# Mutating a nanobody against a chemoreceptor zinc-binding domain

The starting design is a nanobody (VHH) modelled against a chemoreceptor zinc-binding domain-containing protein from Rhodospirillales, possibly just one domain of it.

Target: MDVGRPLLAHAAWLAHLREALYGQGPLTAGMAIADTECELGQWLQRRETAYGHLRAFKELTQIHTRFHRRAAYCLQLVADGRRGEAIAEAEERGELRRLSRLLVSTFHTLQLEAVADPDQRRAFRSLADVGER

Starting design: QVKLQESGGGLVQPGESLTLSCAVSVRVLRFSPLGWYRQAPGKQREMVASIYGNGNTNYLDSVKGRFTVSRDNTKNTVKLQMNSLKPEDTAIYYCNAKRYTRDGQEQYWGQGTQVTVSS

Numbering runs sequentially along each chain, without an antibody scheme. All structures and binding effects here are computed predictions, not laboratory measurements.

The nanobody's CDR1 and CDR2 reach the target's loop residues P26 and T28 and the adjoining helix at G30. CDR3 lies across that helix and a second one carrying target R70, Y73, Q76 and D80, which CDR1 also contacts. Each mutant is built on and compared with the reference, the best design so far, which is initially the starting design.

## 1. Y100H/R102Y

Q: In CDR3, Y100 packs against target A29, G30, I33 and A72, and its backbone hydrogen-bonds to Q76. R102 lies against target Y73 and the similarly charged R70. What does Y100H/R102Y do?

A: Predicted affinity falls sharply, and the model cannot place the nanobody reliably. Histidine may cover the nonpolar patch less well, but either mutation could be responsible.

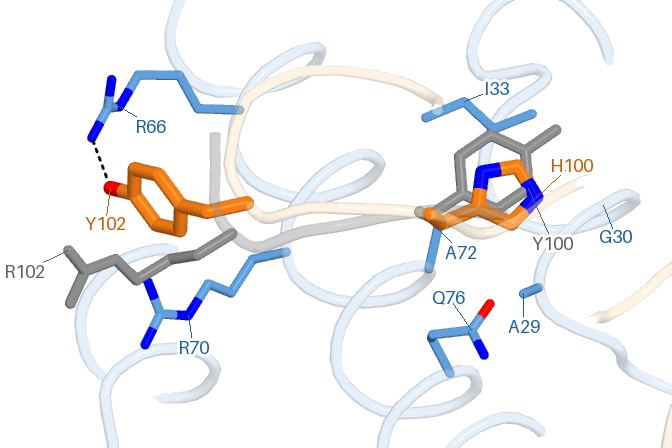
Y100H/R102Y near target A29, I33, R70 and Q76, with old side chains gray, new ones orange and target residues blue. These views use one predicted model apiece and draw its polar contacts as dashes; the description keeps to bonds found in a majority of the models.

## 2. R30H/S32T

Q: In CDR1, R30 forms a salt bridge with target D80 and a backbone hydrogen bond to Q76, while S32 hydrogen-bonds to target T28. How does R30H/S32T fare?

A: It is predicted to destabilize the complex, and its position is uncertain. Threonine's extra methyl might crowd the site, or histidine might fit poorly; their effects cannot be separated.

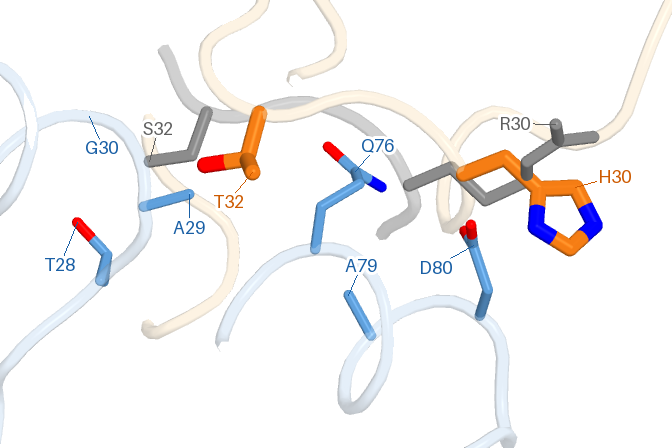
R30H/S32T beside target T28, Q76 and D80.

## 3. R102L

Q: R102 packs on target R70 and Y73, bringing two positive charges close together. What happens with uncharged leucine?

A: Predicted affinity falls, with no dependable binding geometry. Arginine's reach and flat guanidinium group, suited to lying against aromatic rings, may outweigh the repulsion.

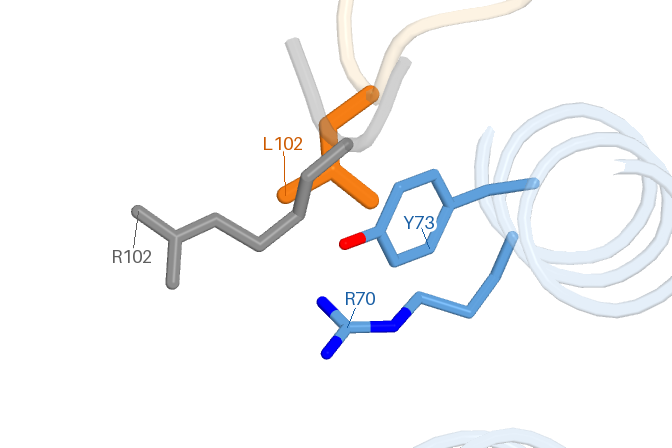
R102L with target R70 and Y73.

## 4. N54F

Q: In CDR2, N54 rests on target P26 and T28 and hydrogen-bonds to the P26 backbone. What is the effect of phenylalanine?

A: N54F is predicted to destabilize the complex greatly, leaving the docking unresolved. The ring cannot make that side-chain hydrogen bond and may be too bulky for the loop.

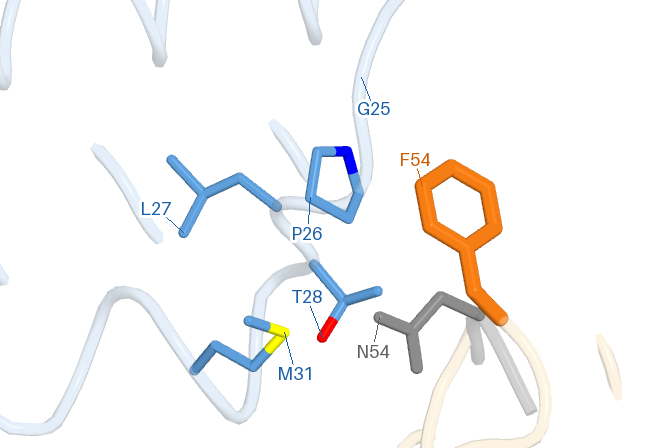
N54F, overlaid on the reference's pose, near target P26 and T28.

## 5. Y100I

Q: Y100 spans target A29, G30, I33 and A72. How does isoleucine compare?

A: Predicted affinity drops, and no reliable arrangement emerges. Hydrophobicity alone seems insufficient, perhaps because a short, branched side chain covers less than a broad ring.

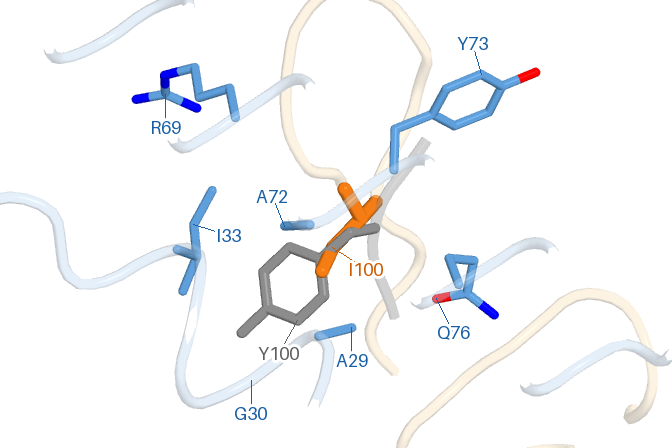
Y100I among target A29, G30, I33 and A72.

## 6. P33L/G53P

Q: P33 in CDR1 only grazes target G30, and G53 in CDR2 only grazes target T28. What follows from P33L/G53P?

A: The pair is predicted to destabilize the complex, and the placement becomes doubtful. Such faint contacts explain little, though removing one proline and introducing another could reshape both loops.

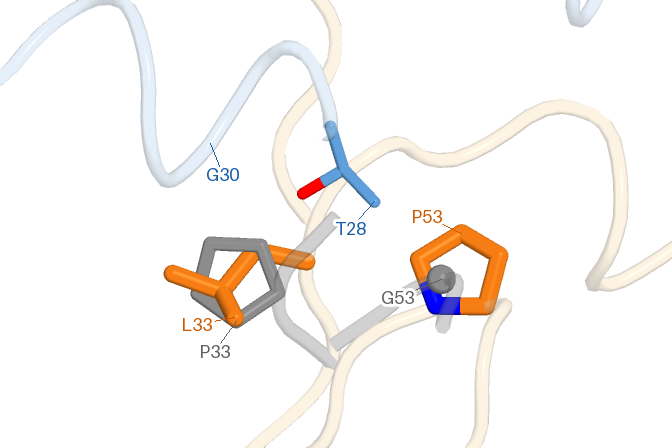
P33L/G53P near target T28 and G30.

## 7. Y52F

Q: Y52 in CDR2 packs against target G30. What does removing its hydroxyl with Y52F do?

A: Predicted affinity declines, and the model settles on no clear binding mode. The hydroxyl appears to matter, although the contacts do not show why.

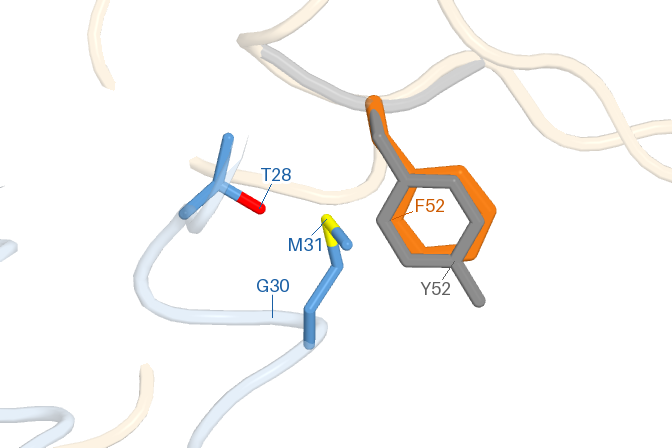
Y52F, superimposed on the reference's pose, with target T28, G30 and M31.

## 8. Y100P

Q: Y100 packs on both target helices and uses its backbone to hydrogen-bond to Q76. How does proline fare here?

A: Predicted affinity falls steeply, without a trustworthy pose. Proline removes the aromatic surface and the backbone NH, and its rigidity may distort CDR3.

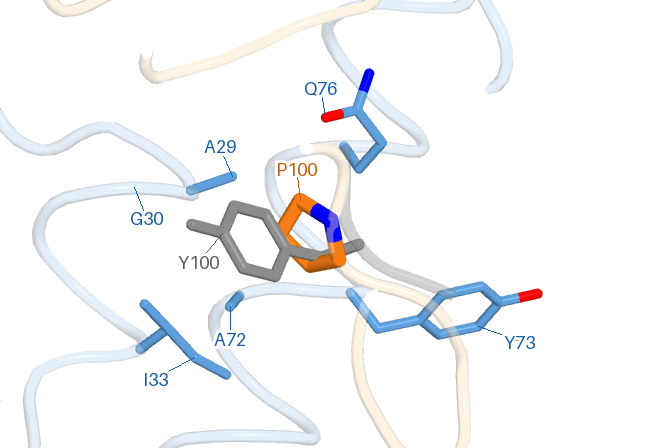
Y100P near target A29, I33, A72 and Q76.

## 9. P33T

Q: P33 makes only marginal contact with target G30. What does threonine change?

A: P33T is predicted to stabilize the complex and becomes the reference. T33 still just brushes G30, but neighboring S32 gains a hydrogen bond to target Q76. A freer CDR1 backbone may let the serine shift.

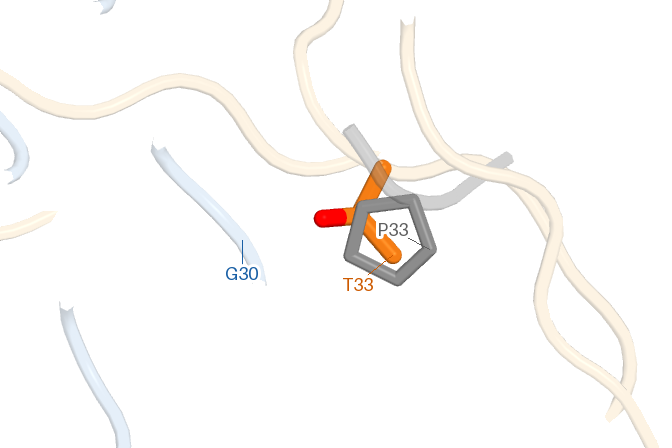
P33T beside target G30.

## 10. Y100H/R102W

Q: Y100 covers the target patch from A29 to I33 plus A72, and R102 meets target R70 and Y73. What results from Y100H/R102W?

A: A large fall in predicted affinity, with the nanobody's placement unresolved. Mutant 1 shares Y100H and behaves similarly, which casts suspicion on histidine. However, R102L alone also lowers predicted affinity, so both mutations may contribute.

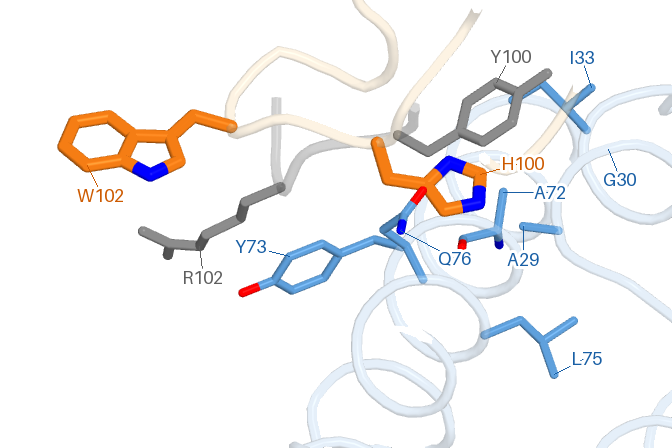
Y100H/R102W, laid onto the reference's pose, near target I33, A72, Y73 and Q76.

## 11. S32D

Q: In the reference, S32 hydrogen-bonds to target Q76. What happens when it becomes aspartate?

A: Predicted affinity rises sharply, and S32D joins P33T in the reference. D32 packs on target A29 and hydrogen-bonds to the G30 backbone. These residues lie at the start of a helix, where exposed backbone NH groups plausibly welcome a carboxylate. The gain comes despite losing the serine's bond, binder R30's backbone bond to Q76 and Y52's packing on target T28.

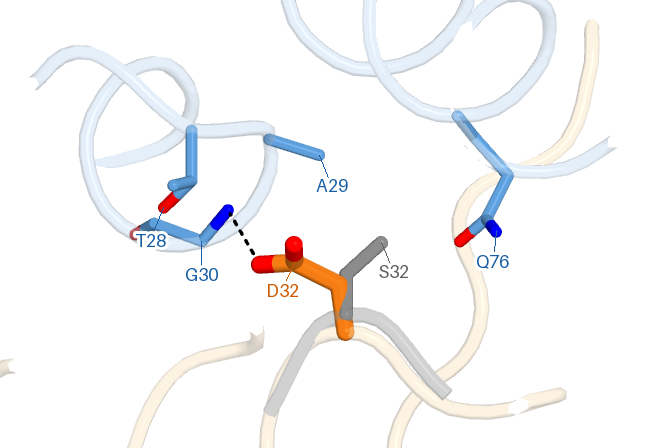
S32D with target T28, A29, G30 and Q76.

## 12. G53K

Q: G53 now has no consistent contact with the target. How does lysine fare there?

A: G53K is predicted to destabilize the complex severely, and the docking is uncertain. No lost contact at this position explains it; CDR2 may need glycine's small size or backbone freedom.

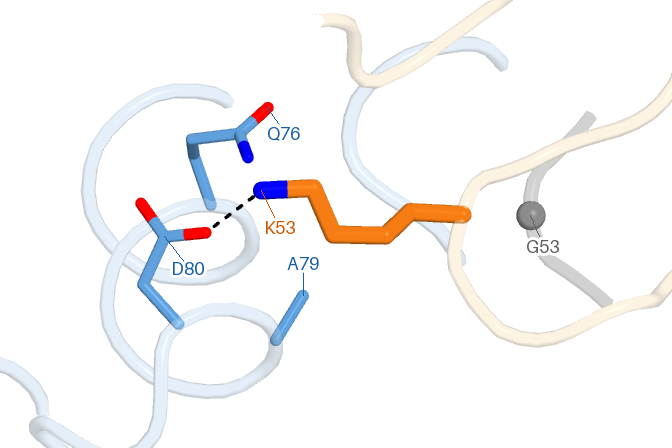
G53K shown with target Q76, A79 and D80.

## 13. R99S

Q: In CDR3, R99 packs against target Q76 and forms a salt bridge with D80. What does serine do?

A: Predicted affinity falls a long way. S99 scarcely reaches Q76, and the salt bridge is gone. Serine is probably too small to cover this part of the helix, though the costs of lost packing and lost charge are not separated.

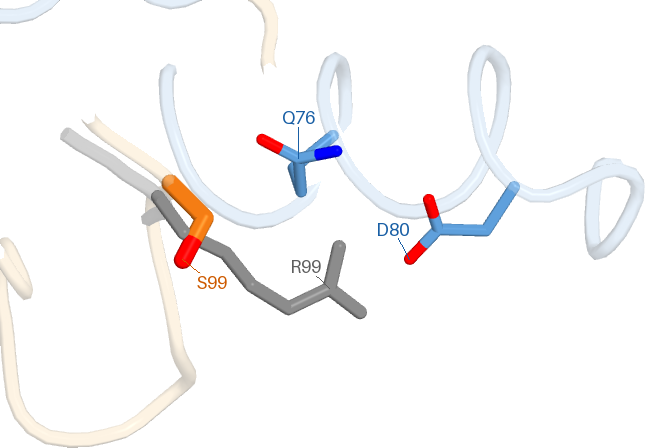
R99S beside target Q76 and D80.

## 14. R30S/T33P

Q: Binder R30 now only skims target Q76, and T33 only skims target G30. What comes of R30S/T33P, which restores the original proline?

A: The pair is predicted to stabilize the complex and is carried forward. S30 makes a backbone hydrogen bond to Q76, while P33's contact with G30 stays slight. D32 shifts its packing from target A29 to G30 and adds a hydrogen bond to the A29 backbone. CDR1 may seat better around the aspartate, but neither mutation can be credited alone.

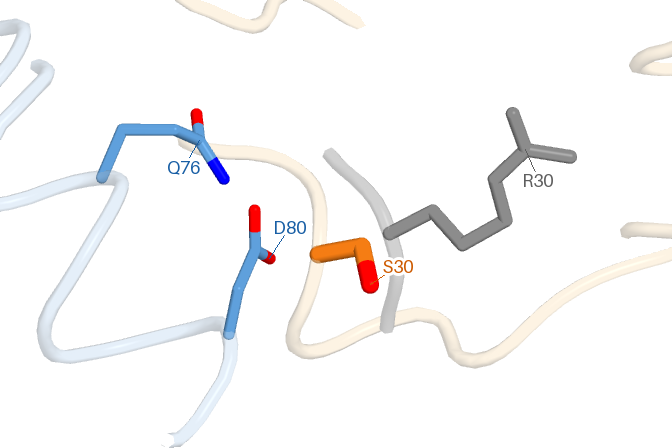
The R30S mutation with target Q76 and D80.

## 15. Y52K

Q: Y52 now lies against target G30 and M31. What is the effect of lysine?

A: Predicted affinity drops heavily. K52 makes no lasting target contact, and N54 loses its bond to the target P26 backbone, although S30 gains one to target D80. A flexible, charged chain probably replaces tyrosine poorly on this uncharged surface.

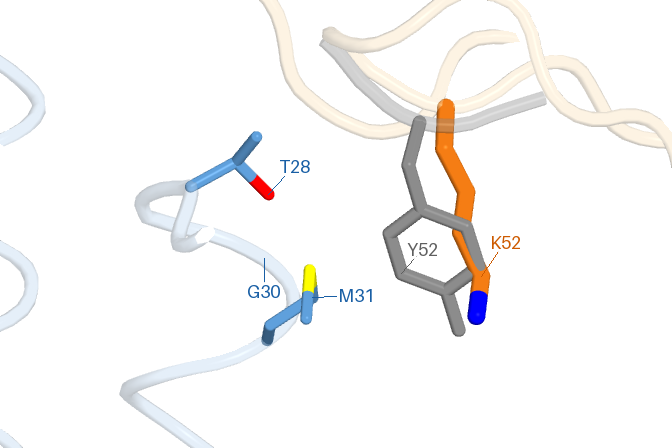
Y52K near target T28, G30 and M31.

## 16. R99H/Q105A

Q: R99 packs on target Q76 and pairs with D80, while Q105 in CDR3 lightly touches target I33. How does R99H/Q105A compare?

A: Predicted affinity is essentially unchanged, so the reference stays. H99 keeps the Q76 packing without the salt bridge, and A105 has no regular target contact. Alongside R99S, this suggests that packing matters more than charge at position 99, although Q105A could mask a cost.

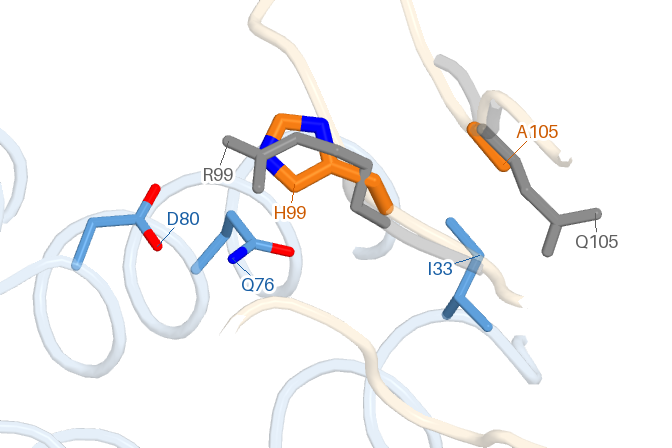
R99H/Q105A with target I33, Q76 and D80.

## What the target favors

The best design is mutant 14, which differs from the start by R30S/S32D, since P33T is reversed. Its predicted affinity is far higher than the starting design's, and its interface is modelled with confidence.

Best design: QVKLQESGGGLVQPGESLTLSCAVSVRVLSFDPLGWYRQAPGKQREMVASIYGNGNTNYLDSVKGRFTVSRDNTKNTVKLQMNSLKPEDTAIYYCNAKRYTRDGQEQYWGQGTQVTVSS

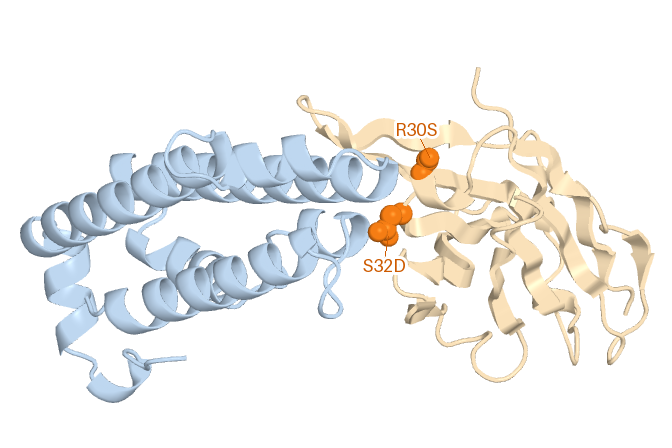
The whole final complex, with the target pale blue, the binder pale orange and side chains that differ from the start as orange spheres.

The predictions favor aspartate at binder position 32, where it hydrogen-bonds to target T28 and the backbone of A29 and G30. Serine suffices at position 30, whose backbone bonds to target Q76. In CDR2, they favor Y52 against target G30 and M31, glycine at 53, and the compact, polar N54 bonded to the target P26 backbone.

In CDR3, they favor tyrosine at 100 across target A29, G30, I33 and A72, and a side chain at 99 large enough to pack on Q76. Arginine remains preferred at 102, where it packs on and hydrogen-bonds to target Y73 despite nearby R70.

The models argue against replacing either contact tyrosine, even Y52 with phenylalanine, and against lysine at 53, phenylalanine at 54, serine at 99 or leucine at 102.